# Reading a nanobody interface with a DUF721 protein

The target is a DUF721 domain-containing protein from Spirochaetota, and the sequence used here may be just one domain of it.

Target sequence: MSLDFRKSLIFIKFNVMEIIRSTLFDLLNKKGFYEKILELDAVEIYNDLVKNQFSALKESKAVGINKGLLTVHAPDSVLNYEVFVHKRALIQKINQILGKKLVNDIIVRIGG

Starting nanobody (VHH): QVKLQESGGGLVQPGGSLRLSCASSVPVFSIYAMGWYRQAPGKQRELVAGIASNGRTYYADSVKGRFTISRDDAKNTVFLQMNSLTTEDTAVYYCNAVEVDDYGPTDYWGQGTQVTVSS

The two are predicted to dock like this:
Amino acid sequence: MSLDFRKSLIFIKFNVMEIIRSTLFDLLNKKGFYEKILELDAVEIYNDLVKNQFSALKESKAVGINKGLLTVHAPDSVLNYEVFVHKRALIQKINQILGKKLVNDIIVRIGG
Amino acid sequence: QVKLQESGGGLVQPGGSLRLSCASSVPVFSIYAMGWYRQAPGKQRELVAGIASNGRTYYADSVKGRFTISRDDAKNTVFLQMNSLTTEDTAVYYCNAVEVDDYGPTDYWGQGTQVTVSS
Repeated sequence: MSLDFRKSLIFIKFNVMEIIRSTLFDLLNKKGFYEKILELDAVEIYNDLVKNQFSALKESKAVGINKGLLTVHAPDSVLNYEVFVHKRALIQKINQILGKKLVNDIIVRIGG
Repeated sequence: QVKLQESGGGLVQPGGSLRLSCASSVPVFSIYAMGWYRQAPGKQRELVAGIASNGRTYYADSVKGRFTISRDDAKNTVFLQMNSLTTEDTAVYYCNAVEVDDYGPTDYWGQGTQVTVSS
């Protein structure tokens, strides 16, 4: 093995480490970006479901999701109760449409 | 599967009080939610008050501050205390129990009890 081969091995090792760091950085950024997209999709899926399949809930509106907790605004306590009784079915259907278990619970805020 | 028996309805003057009771055939603490609905002639059935298994309560704006829903696990009964009654509260009141699964709620209903508020 010549001296040129040793220099080539050092150079290859250095470049592999840079590729690994760049790939890991891109993977972490891509995972964070996809997670943000899934969160936006979950909000839109809720809002479509209440308009199209859960008409009693159509005046409720999802406004955001954080750590699996979907926040929904309802105009009054009656609609808050209606969301509560449909909560499990809504979570199941949202996650089914997403293809991933992203939503763990729904919290309702009155107002809005 | 869940059987509900209402009692406590009747005739009362405006400003009066009534207490409705709903006895359940299963332990009320195990039921996902229970509530009272009412239906006046020519109107749709509407939620009056609800109580979740964890004790959280819900009220229609029209009855908030006048009606109180409560649960007695030892008596296996849900109550609706109705104060400051007006003629607008005249309706048949139904006890409701809700069980849920991944596909949605299943409702169980009592047969209803008449509340009439008249001067």

Residues are numbered sequentially along each chain, without an antibody numbering scheme. All structures here are computed, and every effect on binding is a model's judgment of the interface rather than a measurement.

The starting binder sits against a helical stretch of the target. In CDR1, Y32 packs on target F84 and hydrogen-bonds to its backbone, while A33 rests on target Y81. In CDR2, A52 meets target F84, Y58 lies across target N80, Y81 and F84, and the backbone of Y59 hydrogen-bonds to target S77.

Framework L47 covers target V78 and Y81, and D61 sits near the like-charged target D76. From CDR3, D102 and P105 reach target Q92 and H86, respectively. Each mutant is built on the running best, initially this design.

## 1. Y32M and R56Y

With Y32M and R56Y in place, the binder is predicted to fall far short of the running best. No reliable pose emerges. Methionine removes the CDR1 ring and hydroxyl that engaged target F84, while tyrosine replaces a CDR2 arginine that only grazed target N80. Losing Y32 seems the likelier cause, but the pair cannot be separated.

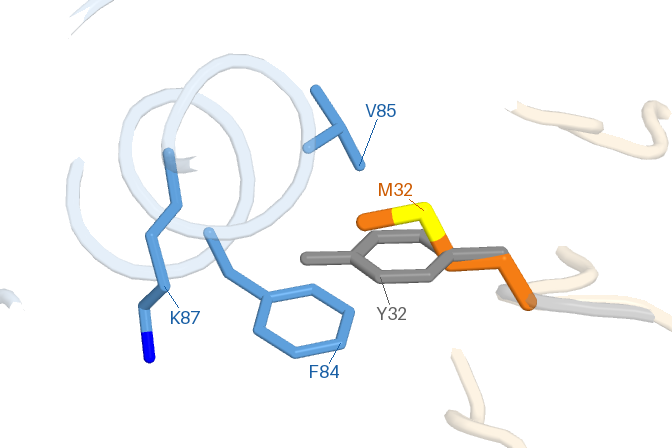
Y32M laid onto the earlier pose, with the old side chain in gray, the new one in orange, and target F84, V85 and K87 in blue. Here and below, any dashes link polar atoms that lie close in one sampled model; the text follows the consensus of the predictions, so the two can differ.

## 2. G35D and Y59W

The computed outcome for G35D with Y59W is a large loss, and the model cannot place the binder with confidence. G35, in CDR1, brushed target Y81, so aspartate may force bulk and charge against that ring. Y59 bonded to target S77 through its backbone, which tryptophan could in principle still do.

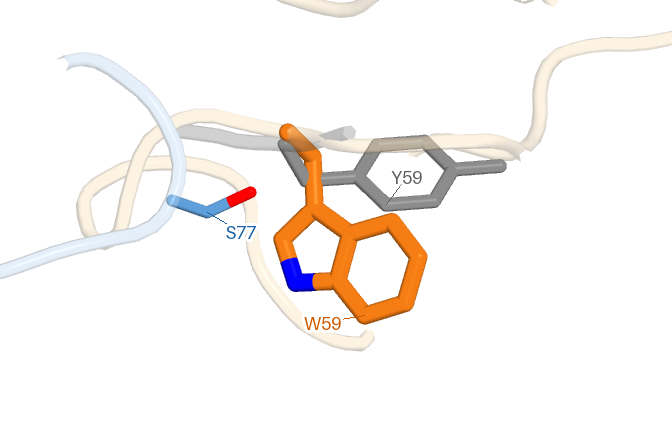
Y59W laid onto the earlier pose, beside target S77.

## 3. M34E and Y58V

The M34E/Y58V variant is expected to bind much worse, and its pose is uncertain. Valine cannot span target N80, Y81 and F84 as Y58 did. M34, in CDR1, had little contact with target Y81, but usually points into a nanobody's core, where glutamate would be unwelcome. Either could be responsible.

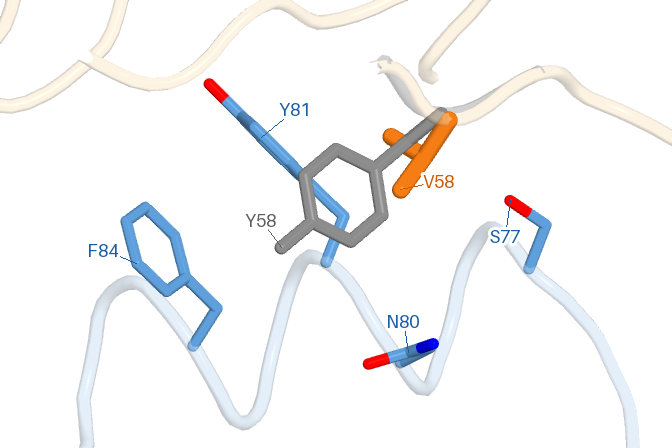
Y58V laid onto the earlier pose, with target S77, N80, Y81 and F84.

## 4. Y58F and G104P

By the model's reckoning, the Y58F/G104P variant is a far weaker binder, with no dependable pose. Phenylalanine keeps the ring that lay on target N80, Y81 and F84, losing only the hydroxyl. Proline is more drastic, and may deny CDR3 a shape that glycine allowed near target A89, though this pair cannot establish that.

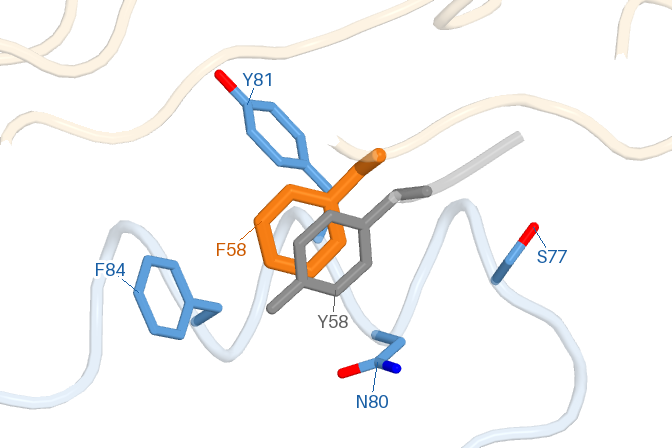
Y58F with target S77, N80, Y81 and F84.

## 5. S53N and V100Y

The predicted effect of S53N and V100Y on affinity is beneficial. In CDR3, V100 only skimmed target V85 and R88. The longer tyrosine packs on R88 and A89 and hydrogen-bonds to the backbone of V85, R88 and A89. In CDR2, position 53 goes from no consistent contact to a light touch on target F84.

Elsewhere, binder Y32 gains packing on target R88, A33 gains target F84, and M34 forms a backbone hydrogen bond to target Y81, while P105 leaves target H86. The contacts point to Y100, without isolating it. Both substitutions carry forward.

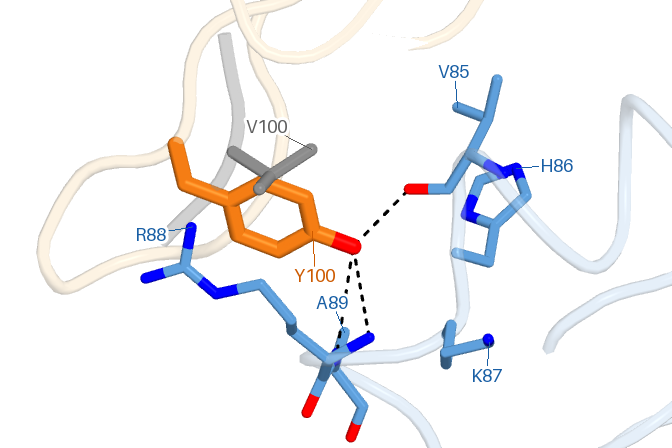
V100Y with target V85, H86, K87, R88 and A89.

## 6. G50H

For G50H, predicted affinity is much lower than that of the running best. The glycine, in CDR2, lay just against target Y81, and with histidine the model finds no convincing pose. The absence of a side chain probably leaves room for the target's ring.

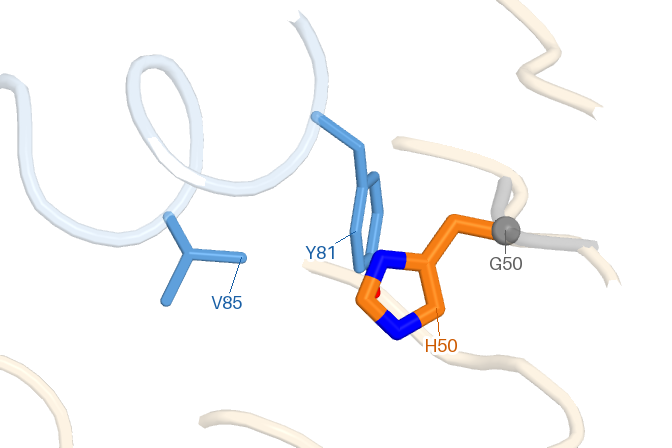
G50H laid onto the earlier pose, near target Y81 and V85.

## 7. G50I and Y58R

Carrying G50I and Y58R, the binder badly underperforms the running best in the prediction and has no settled pose. Isoleucine may crowd target Y81 as histidine appeared to. Arginine also swaps the ring on target N80 and Y81 for a flexible, charged chain.

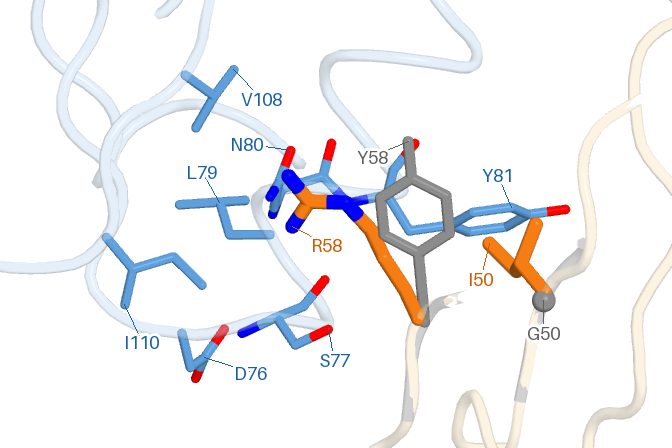
Y58R and G50I laid onto the earlier pose, with target residues including D76, S77, N80 and Y81.

## 8. M34W and R56N

For M34W with R56N, the modelled result is a steep loss. Tryptophan retains the backbone hydrogen bond to target Y81, and asparagine gives up only a faint contact with target N80. These contacts do not explain the drop, although a bulky tryptophan might strain the nanobody's core.

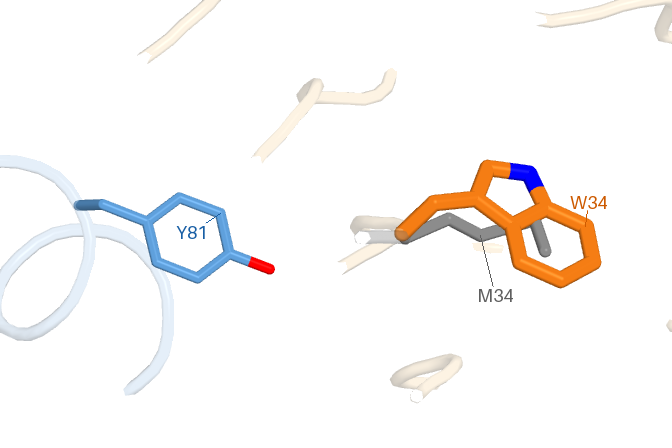
M34W beside target Y81.

## 9. A33H

The A33H variant is predicted to bind far worse. Alanine packed against both target Y81 and F84, whereas histidine yields no trustworthy pose. The space beside those rings seems to suit a methyl group and be too tight for an imidazole.

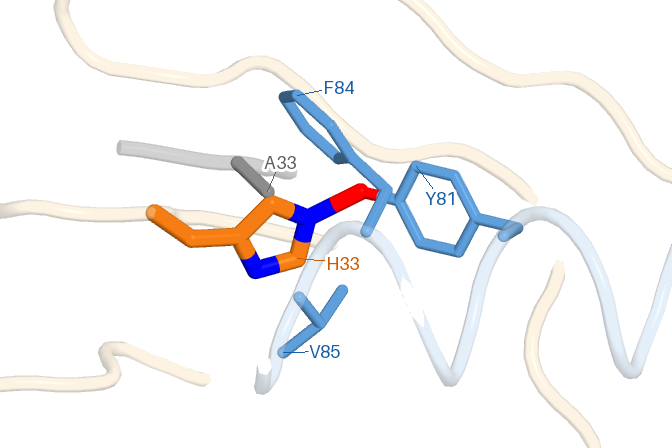
A33H with target Y81, F84 and V85.

## 10. G35A and Y58R

The model rates the G35A/Y58R variant a much weaker binder, and places it differently. R58 leaves target N80 and Y81, forms salt bridges with target E59 and D76, and packs on D76, V78 and L79. A35 lacks the glycine's light contact with target Y81. Attractive charge pairs apparently do not make up for the original fit, whichever substitution displaces it.

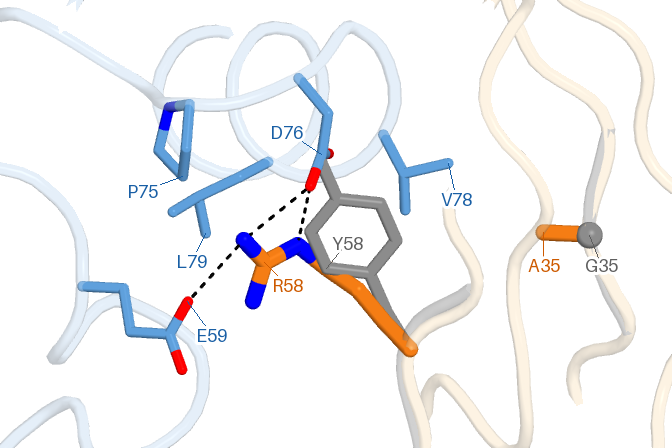
Y58R and G35A, with the old binder laid onto the new pose near target E59, P75, D76, V78 and L79.

## 11. Y32W and Y58L

Together, Y32W and Y58L are computed to be strongly detrimental, leaving the pose unresolved. Y32 packed on target F84, V85 and R88 and bonded to the F84 backbone, a geometry the larger tryptophan may not reproduce. Leucine simultaneously removes the ring from target N80 and Y81, so the blame cannot be assigned.

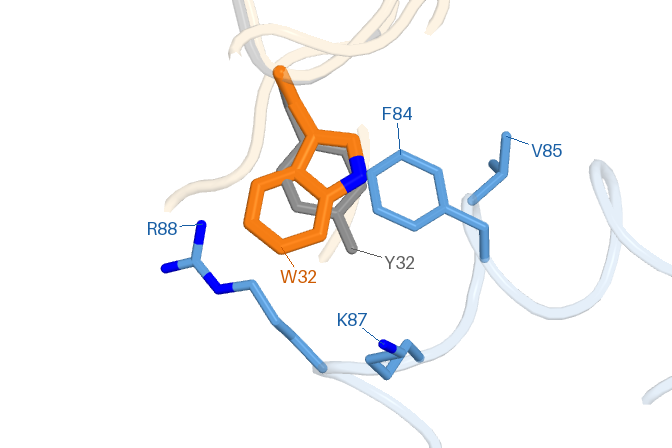
Y32W laid onto the earlier pose, with target F84, V85, K87 and R88.

## 12. R56Q

With R56Q alone, predicted affinity is higher than for the running best. Arginine scarcely reached target N80, and glutamine makes no persistent contact, so the contacts offer no explanation. Shedding positive charge near a target patch containing K87 and R88 might help, but that is conjecture. Q56 carries forward.

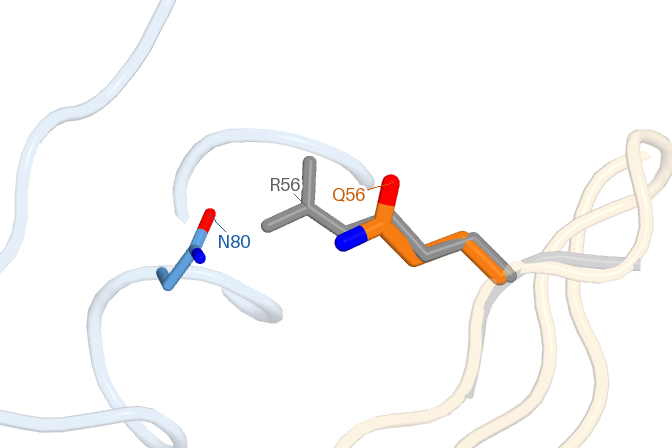
R56Q near target N80.

## 13. A52L

With A52L in place, the binder is expected to trail the running best by a wide margin. Alanine packed on target F84, and leucine leaves no credible pose. Both are hydrophobic, so size is the likely problem.

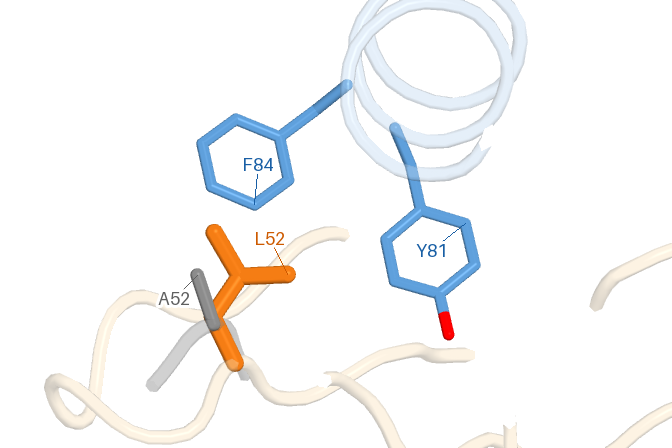
A52L laid onto the earlier pose, with target Y81 and F84.

## 14. I51W and Y58F

The predicted outcome for I51W with Y58F is a gain. F58 packs on target N80 and Y81 as tyrosine did, and W51, like isoleucine, hardly meets target Y81. Nearby, binder N54 now packs on target F84, perhaps through a small adjustment of CDR2.

Neither substitution earns sole credit, and both carry forward. Since phenylalanine is tolerated here, G104P becomes the stronger suspect in mutant 4.

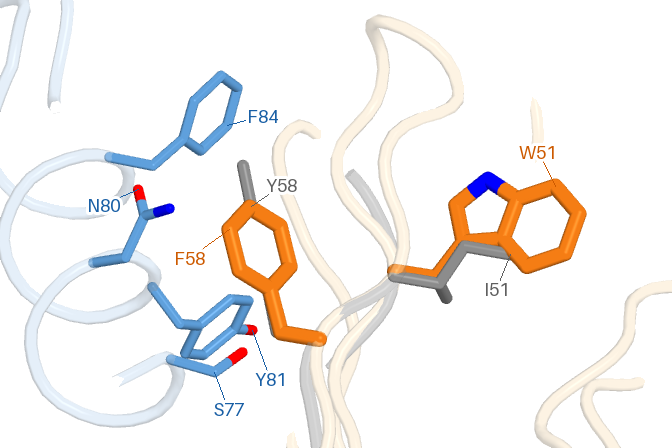
Y58F and I51W with target S77, N80, Y81 and F84.

## 15. F58S

The F58S variant binds worse in the model. Serine hydrogen-bonds to the backbone of target S77 and packs on S77 and Y81, but loses the packing on N80. The new bond seems to be worth less than the ring's broad surface.

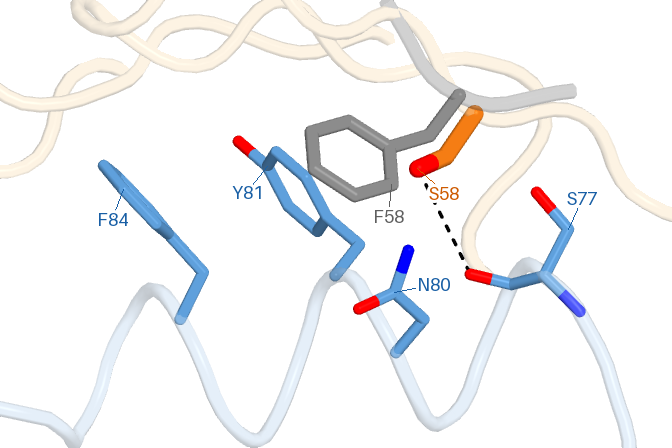
F58S with target S77, N80, Y81 and F84.

## 16. Y59Q

By the model's estimate, the Y59Q variant is about as good a binder as the running best. The hydrogen bond to target S77 survives, as expected for one made by the binder's backbone. The running best keeps Y59.

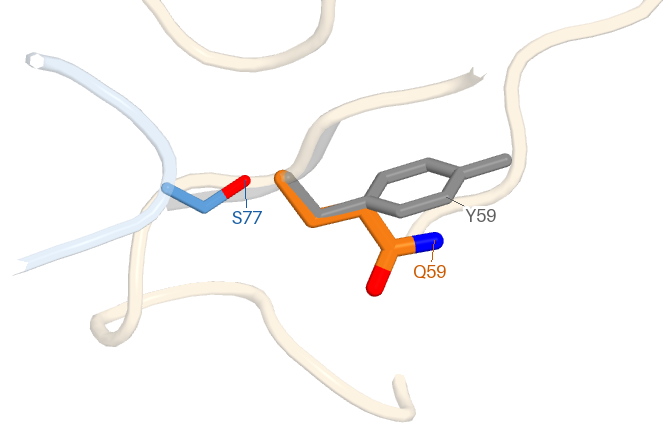
Y59Q beside target S77.

## 17. G35L and Y59I

The expected effect of G35L and Y59I is severely detrimental, with no clear pose. Isoleucine could still offer its backbone to target S77, while leucine adds bulk next to target Y81. Every replacement of G35 so far accompanies a large predicted loss, suggesting tight space, though each came with another substitution.

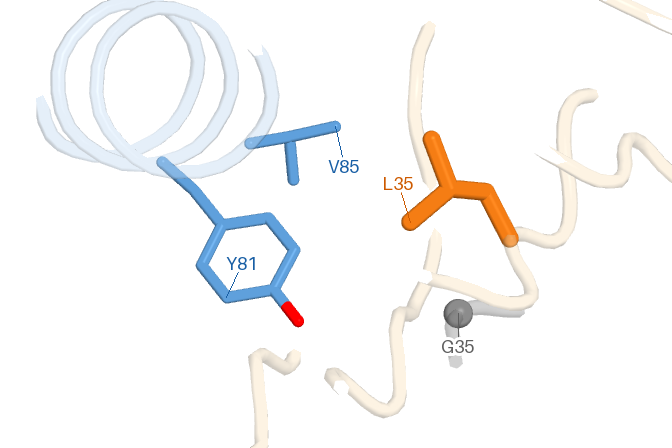
G35L with target Y81 and V85.

## 18. F58N and Y59T

For F58N with Y59T, computed affinity is lower than the running best's. T59 keeps the backbone bond to target S77. N58 hydrogen-bonds to target S77 and N80 and packs on both, as well as on Y81. As with serine, added polar contacts appear not to replace an aromatic ring.

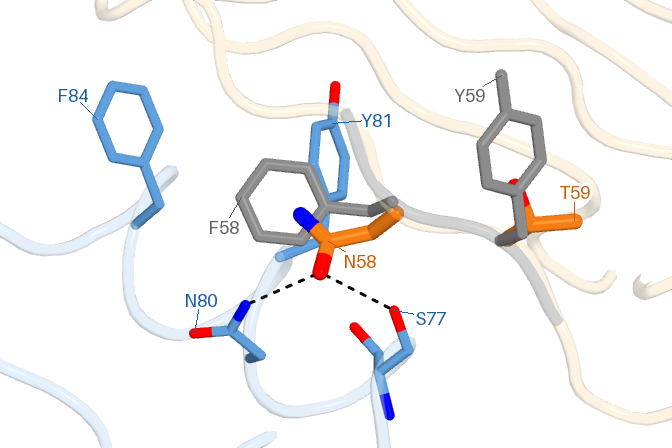
F58N and Y59T with target S77, N80, Y81 and F84.

## 19. Y32S

With Y32S, the binder is predicted to lag far behind the running best, and no firm pose remains. Serine keeps a hydroxyl but probably lacks the reach to bond to target F84's backbone, and has no ring to cover F84, V85 and R88. This single substitution shows how much the model depends on Y32.

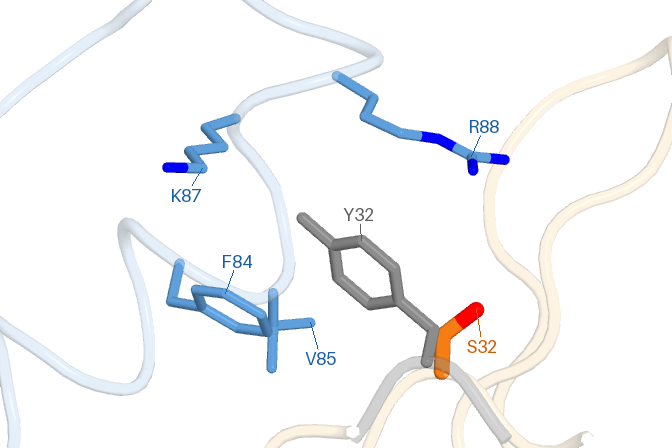
Y32S with target F84, V85, K87 and R88.

## What this target wants

The overall best is mutant 14, which combines I51W, S53N, R56Q, Y58F and V100Y. It is predicted to bind far better than the starting design, with a confidently modelled interface.

Final sequence: QVKLQESGGGLVQPGGSLRLSCASSVPVFSIYAMGWYRQAPGKQRELVAGWANNGQTFYADSVKGRFTISRDDAKNTVFLQMNSLTTEDTAVYYCNAVEYDDYGPTDYWGQGTQVTVSS

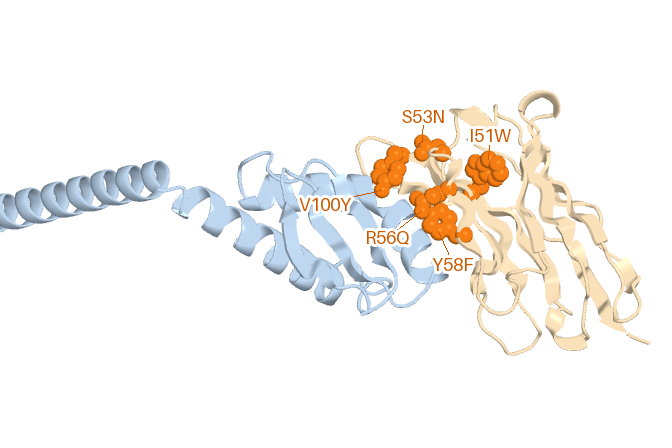
The final complex, with the target in pale blue, the binder in pale orange, and side chains that differ from the start as orange spheres.

The predictions favor aromatic rings at three binder positions. Y32 covers target F84, V85 and R88, and F58 covers N80 and Y81. Y100 packs on target V85, R88 and A89 while hydrogen-bonding to the backbone there. Around them, binder L47 meets target V78 and Y81, N54 meets F84, V98 meets V85, and Y37 hydrogen-bonds to E82.

Close to target Y81 and F84, the predictions favor very small side chains: alanine at binder positions 33 and 52, and glycine at 50 and probably 35. Binder positions 34 and 59 bond through their backbones. Position 59 accepts glutamine, while methionine remains the safest choice at 34. At 56, glutamine is preferred to arginine.

The model argues against enlarging those small residues, shrinking Y32, or trading the ring at 58 for a polar side chain, even one that adds hydrogen bonds.